Engineering a nanobody against an EF-hand domain-containing protein

The nanobody covers an exposed strand edge on its target, an EF-hand domain-containing protein from Chitinophagaceae, together with an adjoining polar loop and a leucine-bearing helix. Its third binding loop, CDR3, pairs with the strand, while CDR2 and the framework rest against the helix.

Target sequence: MVTLTNRHLIITKNIIEKLFAGAAQVNWVYYANKKTILIASQHDDLFKSLHKTNMSMLKFKNSNGDRSISIEELLIDNNMDHTDRELPFTADEQMKILSINIA

Starting nanobody: QVQLQESGGGLVQAGGSLRLSCAASGSISSFPALGWYRQAPGKQRELVAAILSDDKTIYANSVKGRFTISRDNAANTVYLQMNSLKPEDTAVYYCNVEKQLSPGKVDDYWGQGTQVTVSS

This is the structural model for those sequences.
């Protein structure tokens, strides 16, 4: 599950373990024309080569192993709805990429 | 807005060659990455090749040595030369560009795709 809470993406442990196991940081890119964020591990060199990315700390959220990423600046800079909500997502386990719709 | 049109797909025997073209409606010289992706039935879309703004190239391992990406900035066109084609290269091939708006923020554009079928 992926949620927006207090202008942070909250990503559940099971998704983190599948896609980002062992990462302390992530690289991400915002696709403005489809209001979508793509996120990859700091160790994904191909993703970094294809994109000029933002880097964020993959913070510990709780003792259940959920992690959080601040997107406050993204929401402010793009005048986006910051209401706490569940977000649609897809996990590409082959490419190890998380895609999140924040519309 | 950028419009992309792929061409050059078709049916070819194994060992044969095809050249794909992707014509853009605007200048491609300022885009940080131009790419070809493919999707076979029942599979996820995968990167085939990309050419970066500094002309560095990236290839999927499955196509290295057989495929060559290039661009012609004057013609606003990206090419994929595909040699030594194999049945596993059968897929719809898509052209992709990303327009950089600011660091970490892009608009992406895709063509409609062109079918490549490699017969055994």
């Amino acid at each position: 599950m992926v949620t927006l809470t207090n202008r942070h993406l909250i990503i559940t442990k099971n998704i983190i373990e599948k896609l980002f196991a062992g990462a302390a940081q992530v690289n991400w890119v915002y696709y403005a024309n489809k209001k979508t964020i793509l996120i990859a591990s700091q160790h994904d060199d191909l993703f970094k080569s294809l994109h000029k990315t933002n880097m964020s700390m993959l913070k510990f959220k709780n003792s259940n192993g959920d992690r959080s990423i601040s997107i406050e600046e993204l929401l402010i800079d793009n005048n986006m709805d910051h209401t706490d909500r569940e977000l649609p997502f897809t996990a590409d386990e082959q490419m190890k990429i998380l895609s999140i719709n924040i519309a | 807005q950028v419009q992309l049109q792929e061409s050059g797909g078709g049916l070819v025997q194994a060992g044969g060659s095809l050249r794909l073209s992707c014509a853009a409606s605007g200048s491609i010289s300022s885009f940080p990455a131009l790419g070809w992706y493919r999707q076979a039935p029942g599979k996820q879309r995968e990167l085939v090749a990309a050419i970066l703004s500094d002309d560095k190239t990236i290839y999927a391992n499955s196509v290295k040595g057989r495929f060559t990406i290039s661009r012609d900035n004057a013609a606003n066109t990206v090419y994929l030369q595909m040699n030594s084609l194999k049945p596993e290269d059968t897929a719809v091939y898509y052209c992709n560009v990303e327009k950089q708006l600011s660091p970490g923020k892009v608009d992406d554009y895709w063509g409609q795709g062109t079918q490549v079928t490699v017969s055994s």

The structures and outcomes described here are all computed predictions, with no binding measurements behind them. Residues are numbered sequentially along each chain, not by an antibody scheme. Every mutation is in the nanobody, and each step is made on and compared with the working design, the best one so far.

Step 1. L101V+G104A alters CDR3. Leu101 only grazes target Ala32, whereas the Gly104 backbone hydrogen-bonds to target Tyr30, Lys52 and Asn54. The variant is predicted to bind much worse. Val101 makes no lasting contact, and Ala104 lies against target Thr53 and Asn54 but keeps only the Tyr30 bond. The added methyl may disturb backbone pairing, although Val101 could also reshape the loop.

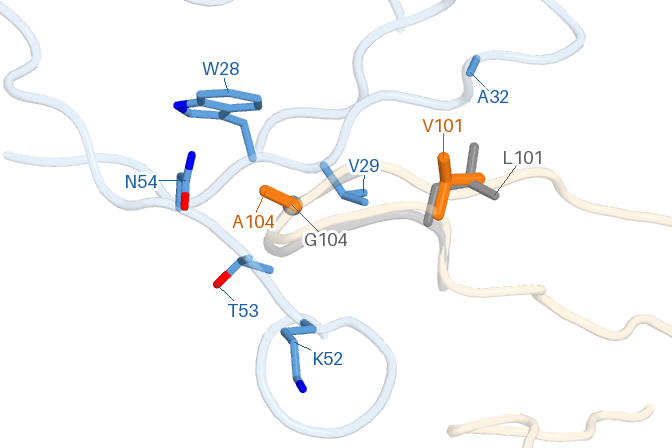
G104A and L101V near target Ala32, Lys52 and Asn54, with old side chains gray, new ones orange and target residues blue. Throughout, dashed lines are the polar contacts of just the one model drawn; a bond that most other predictions lack is treated as absent in the text.

Step 2. G104N+V106G+D107L changes the same glycine and two nearby residues. Val106 pairs with the backbone of target Tyr30 and Ala32 and touches Val29 and Tyr31; Asp107 bonds to the backbone of target Asn33. This combination underperforms badly in silico. No reliable binding arrangement emerges, perhaps because so much of the pairing segment changes at once.

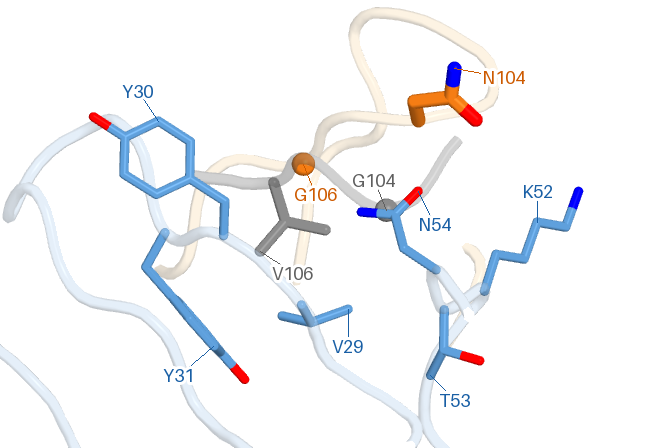
G104N and V106G, overlaid on the earlier pose, beside target Tyr30, Tyr31 and Lys52.

Step 3. K105R+D107T replaces Asp107 along with Lys105, which touches target Tyr30 and Ala32 and bonds to Asn78. The pair is expected to reduce affinity. Arg105 retains the Asn78 bond and Thr107 bonds to target Asn33, but Gly104 loses its bond to target Asn54. These modest differences do not clearly explain the result.

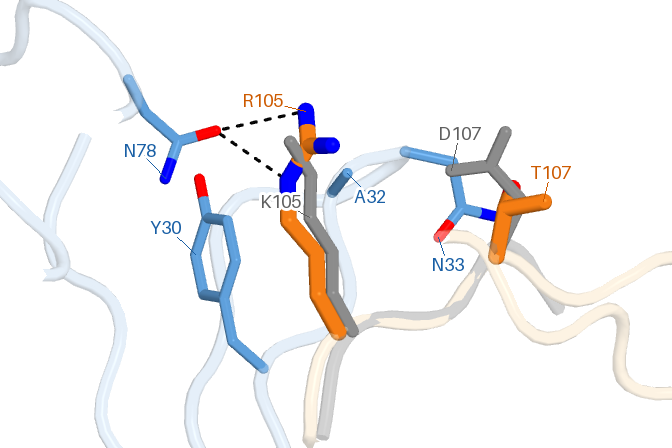
K105R and D107T with target Tyr30, Asn33 and Asn78.

Step 4. P32Y+I58L+K105Y spans all three binding loops. Pro32 has no lasting contact, Ile58 rests on target Leu46 and Leu50, and Lys105 bonds to target Asn78. The variant is predicted to bind better and becomes the working design. Tyr32 reaches target His51 and Lys52, Leu58 adds target Ser49, and Tyr105 lies against target Trp28 and bonds to Asp77. The rings plausibly bury more surface, though this step cannot apportion the credit.

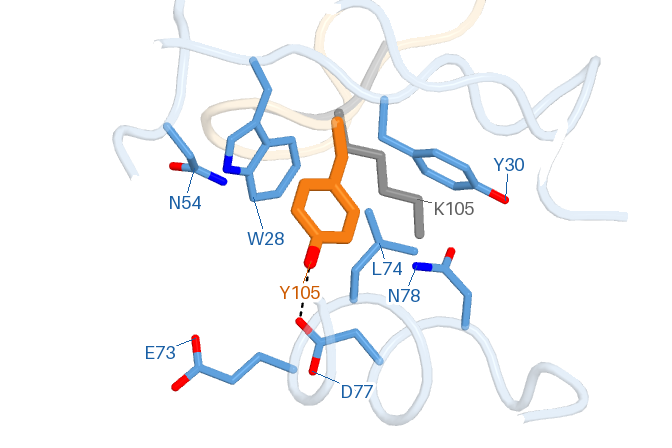
K105Y among target Trp28, Tyr30, Asp77 and Asn78.

Step 5. V106A+D107N trims the valine touching target Val29 and Tyr31 and neutralizes the aspartate beside target Asn33. The pair outperforms the working design in silico and is carried forward. Ala106 preserves the backbone pairing and Tyr31 contact, Asn107 preserves the Asn33 bond, and binder Asp108 gains packing against target Lys34. Less bulk or less charge may let this segment settle more comfortably.

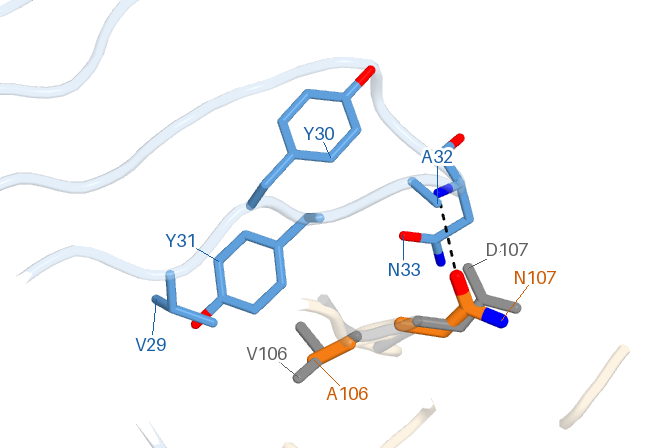
V106A and D107N along target Val29 to Asn33.

Step 6. E98H+G104F replaces Glu98, which hydrogen-bonds to target Tyr31 and His51, and Gly104, which pairs with target Tyr30 and Lys52. A large drop in affinity is expected. His98 lacks the His51 bond, and Phe104 trades backbone pairing for contact with target Trp28, Asn54 and Glu73. Binder Tyr105 also loses target Trp28 and Asp77, suggesting a displaced loop.

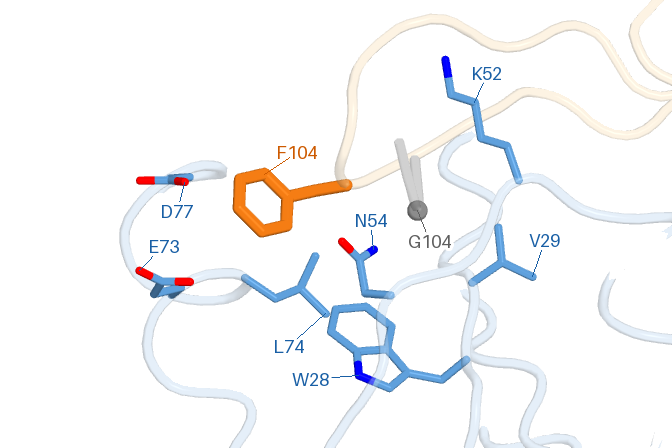
G104F near target Trp28, Asn54 and Glu73.

Step 7. A106D+Y109T changes Ala106, which sits against target Tyr31 within the paired strand, and Tyr109, which just brushes target Asn33. Predicted binding is much worse, and the complex cannot be modelled with confidence. One likely cost is burying a carboxylate in the snug space that alanine occupies.

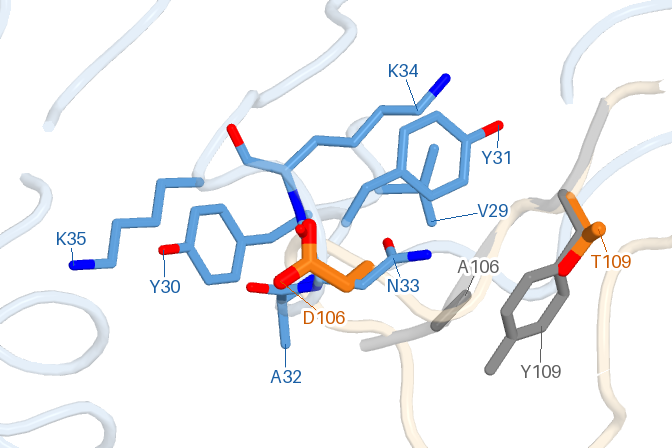
A106D and Y109T, overlaid on the earlier pose, near target Tyr31, Asn33 and Lys34.

Step 8. Y32W+G104P exchanges the strand-pairing Gly104 and Tyr32, which now bonds to the backbone of target Ser49 and touches Leu50, His51 and Lys52. Predicted binding is essentially unchanged, so the working design stays. Trp32 bonds to the backbone of target Leu50, while Pro104 keeps the bond to target Tyr30 and meets Trp28, Thr53 and Asn54. The new packing may offset the lost Lys52 bond.

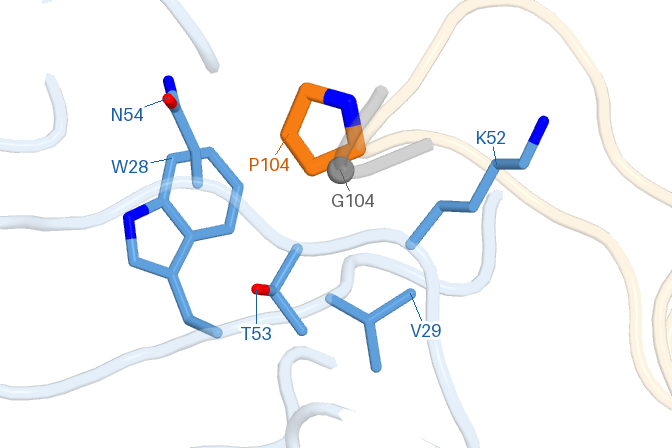
G104P beside target Trp28, Thr53 and Asn54.

Step 9. L58V+A106R shortens the leucine lying on target Ser49 and Leu50 and lengthens the alanine against target Tyr31. The variant underperforms severely in silico and has no dependable pose. Arginine may be too large for the paired strand, while valine may reach the helix less well.

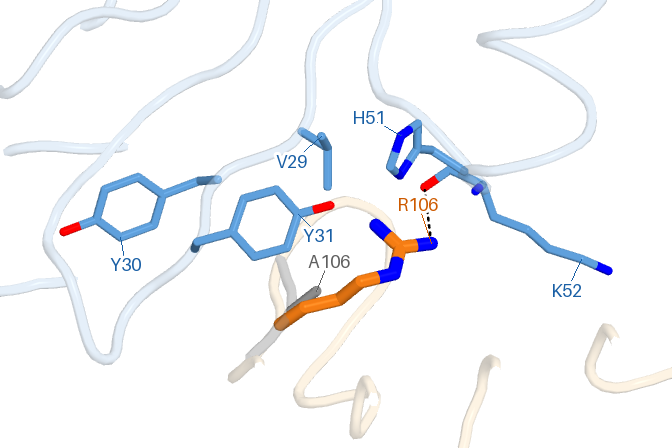
A106R with target Val29, Tyr31 and His51.

Step 10. L58G+E98W+G104H alters Leu58 on the target helix, Glu98 at target Tyr31 and His51, and Gly104 at target Tyr30 and Lys52. These mutations are expected to reduce affinity greatly. The new contacts are uncertain, but removing a hydrophobic side chain while crowding two hydrogen-bonding sites is a plausible cause.

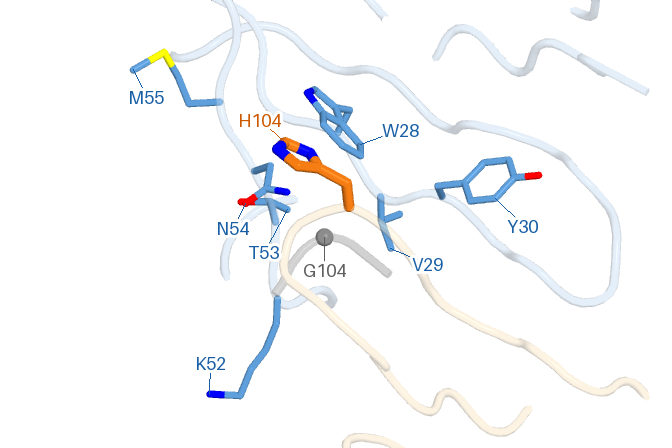
G104H, overlaid on the earlier pose, near target Trp28, Tyr30 and Lys52.

Step 11. Y32Q+Q100Y+G104E replaces three residues that meet target Lys52: Tyr32 and Gln100 by packing, and Gly104 through its backbone. The variant is predicted to bind far worse. No trustworthy pose is found, so the cause is unclear; an acidic residue introduced near that lysine evidently does not rescue the combination.

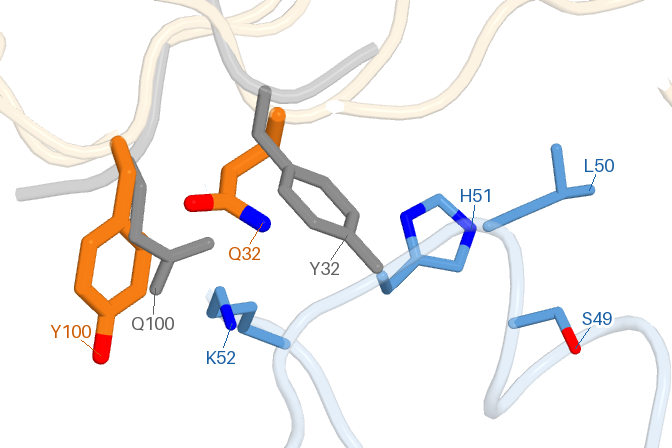
Y32Q and Q100Y, overlaid on the earlier pose, beside target Ser49 to Lys52.

Step 12. L101V+G104T+N107W changes Leu101, marginally in contact with target Ala32, the pairing Gly104, and Asn107, bonded to target Asn33. It underperforms by a wide margin in silico. Thr104 bonds to target Asp77 instead of the strands, Trp107 touches target Ala32 and Asn33 without a hydrogen bond, and Tyr105 loses target Trp28 and Asp77. As in step 6, the loop appears to shift.

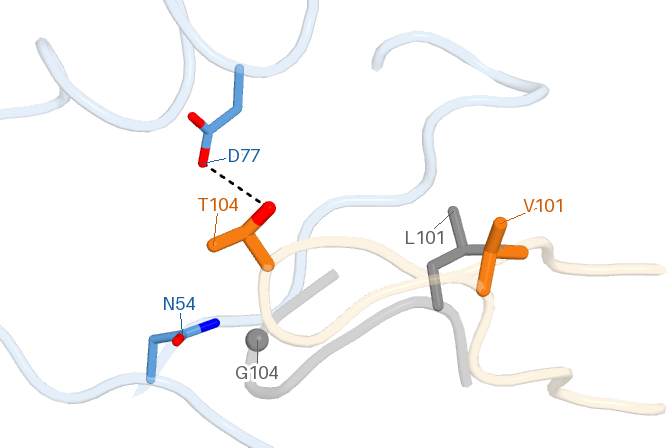
G104T and L101V with target Asn54 and Asp77, the old binder overlaid on the new pose.

Step 13. G104W+Y105H replaces the pairing glycine and Tyr105, which contacts target Trp28, Tyr30 and Asp77. The variant performs about equally in silico and is not adopted. Trp104 keeps the backbone bond to target Tyr30 and covers Trp28, Thr53 and Asn54; His105 touches target Tyr30 and Leu74 and bonds to Asn78. As with proline, bulk at 104 seems tolerable when the Tyr30 bond and Trp28 packing occur together.

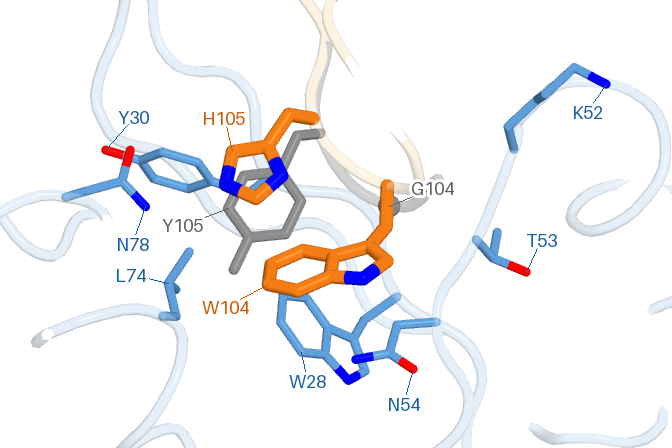
G104W and Y105H among target Trp28, Tyr30, Asn54 and Asn78.

Step 14. Y32N+Y105L+D108W removes the tyrosines at target His51 and Trp28, along with Asp108, which forms a salt bridge to target Lys34. Binding is predicted to be worse. Asn32 still reaches target Leu50 and Lys52, Leu105 keeps only target Tyr30, and Trp108 lies on target Tyr31 and Leu38. The new packing probably fails to repay the lost salt bridge and tyrosine contacts.

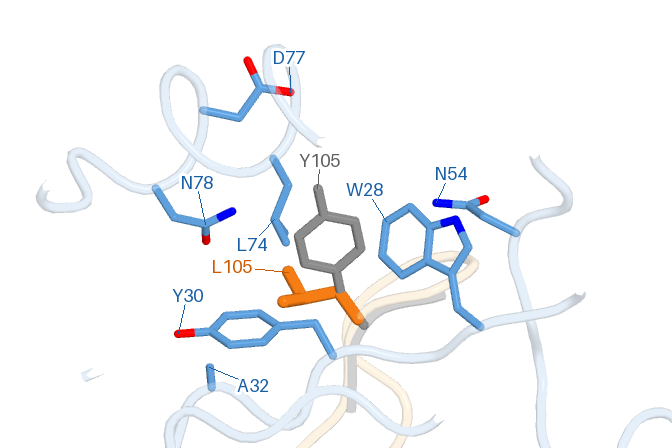
Y105L near target Trp28, Tyr30 and Asp77.

Step 15. Y32P+A106V+N107D restores three starting residues, replacing Tyr32 at target Ser49 to Lys52 and Ala106 and Asn107 along target Tyr30 to Asn33. The reversal is expected to reduce affinity sharply. Val106 and Asp107 keep the hydrogen bonds, but Pro32 makes no lasting contact. The loss is larger than the gain in step 5, which suggests that Tyr32 contributes in its own right.

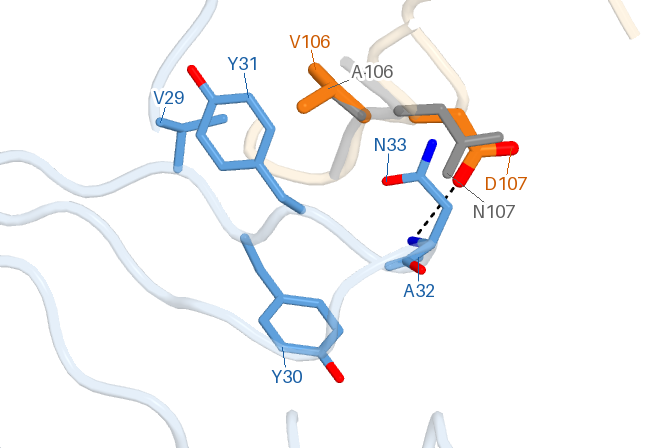
A106V and N107D along target Val29 to Asn33.

Step 16. Y32K+A33R+L52R puts positive charges in place of Tyr32 and of Ala33 and Leu52, which skim target Leu50 and Ser49, respectively. The variant strongly underperforms in silico. Arg33 bonds to the backbone of target Leu50, but Lys32 and Arg52 scarcely reach the target, and binder Leu47 loses target Leu46. Lost aromatic packing and clustered charge near target Lys52 may both contribute.

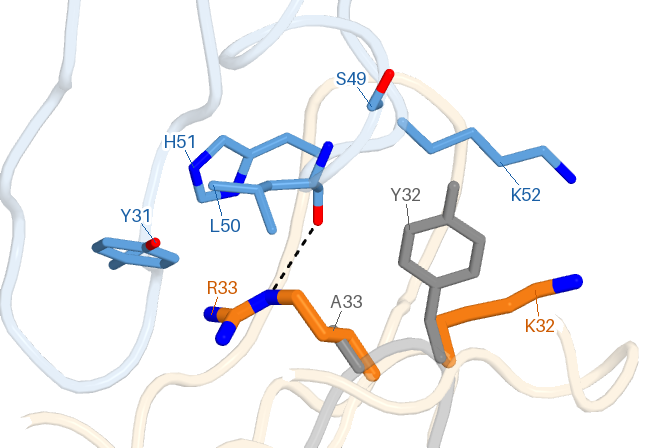
Y32K and A33R beside target Leu50, His51 and Lys52.

Step 17. L52V+G104L+D108G changes Leu52, at the fringe of target Ser49, the pairing Gly104, and Asp108, which engages target Tyr31, Asn33 and Lys34. Much worse binding is predicted, with no credible pose. Glycine cannot form the salt bridge and may loosen the loop, though its effect cannot be separated from the others.

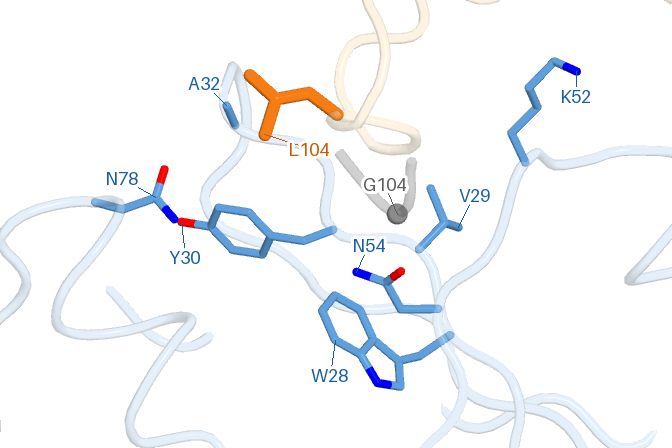
G104L, overlaid on the earlier pose, near target Trp28, Tyr30 and Asn54.

Step 18. L34V+P103R+Y105I replaces Leu34, which has no lasting target contact, Pro103, whose backbone bonds to target Asn54, and Tyr105 at target Trp28, Tyr30 and Asp77. Expected affinity is about the same, and the working design stands. Val34 also stays out of contact, Arg103 bonds to the backbone of target Thr53, and Ile105 touches target Tyr30 and Leu74. Gains and losses may cancel.

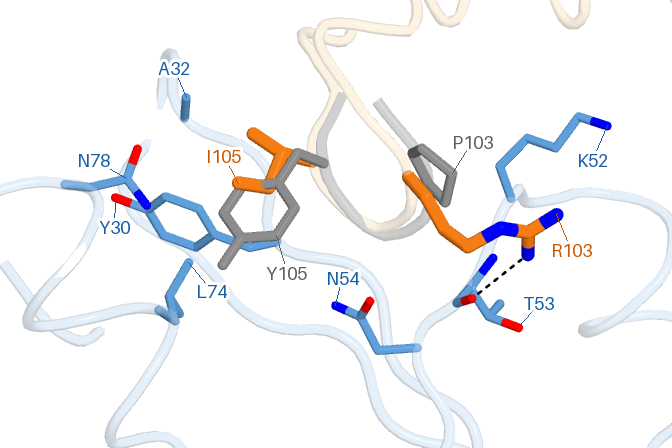
Y105I and P103R with target Tyr30, Thr53 and Leu74.

Step 19. A33S+Q100L+P103R changes Ala33, lightly touching target Leu50, Gln100, resting on target Lys52, and Pro103, bonded to target Asn54. The variant is predicted to bind better and becomes the working design. Ser33 remains peripheral, and Leu100 and Arg103 both lie against Lys52. Arg103 also bonds to target Thr53 and Asn54, this time with binder Tyr105 retained. Packing along the lysine's hydrocarbon stem and the added bond may outweigh the nearby like charges and the loss of Tyr32's bond to target Ser49.

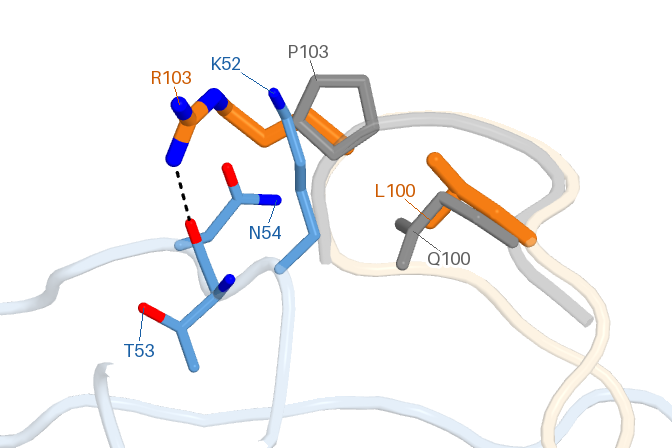
P103R and Q100L beside target Lys52, Thr53 and Asn54.

The best design overall comes from step 19 and is predicted to bind far better than the starting nanobody. It carries P32Y+A33S+I58L+Q100L+P103R+K105Y+V106A+D107N, and its interface is modelled with confidence.

Final nanobody: QVQLQESGGGLVQAGGSLRLSCAASGSISSFYSLGWYRQAPGKQRELVAAILSDDKTLYANSVKGRFTISRDNAANTVYLQMNSLKPEDTAVYYCNVEKLLSRGYANDYWGQGTQVTVSS

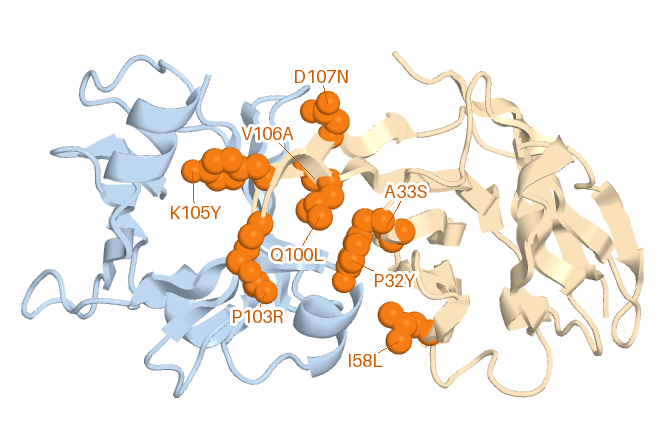
The final complex, with the target pale blue, the binder pale orange and side chains that differ from the start as orange spheres.

The predictions favor a binder whose CDR3 backbone pairs with target Tyr30, Ala32 and Lys52 through positions 104 and 106. Glycine is the safest choice at 104, although variants with proline or tryptophan hold level, and a small, uncharged residue suits 106. Polar side chains flank this pairing: Glu98 for target Tyr31 and His51, Asn107 for target Asn33, and Asp108 for target Lys34.

Around that core, the predictions favor an aromatic residue at 32 against target His51 and Lys52, tyrosine at 105 against target Trp28 and Asp77, and leucines at 47 and 58 on the helix. Leu100 and Arg103 are favored in combination around target Lys52, and framework Gln44 reaches the backbone of target Ala91 and Glu93. Because every step combines mutations, the warnings are inferences: avoid charged residues at 106, clustered positive charge at 32, 33 and 52, removal of Glu98 or Asp108, and changes that gain side-chain contact by pulling CDR3 off the target strand.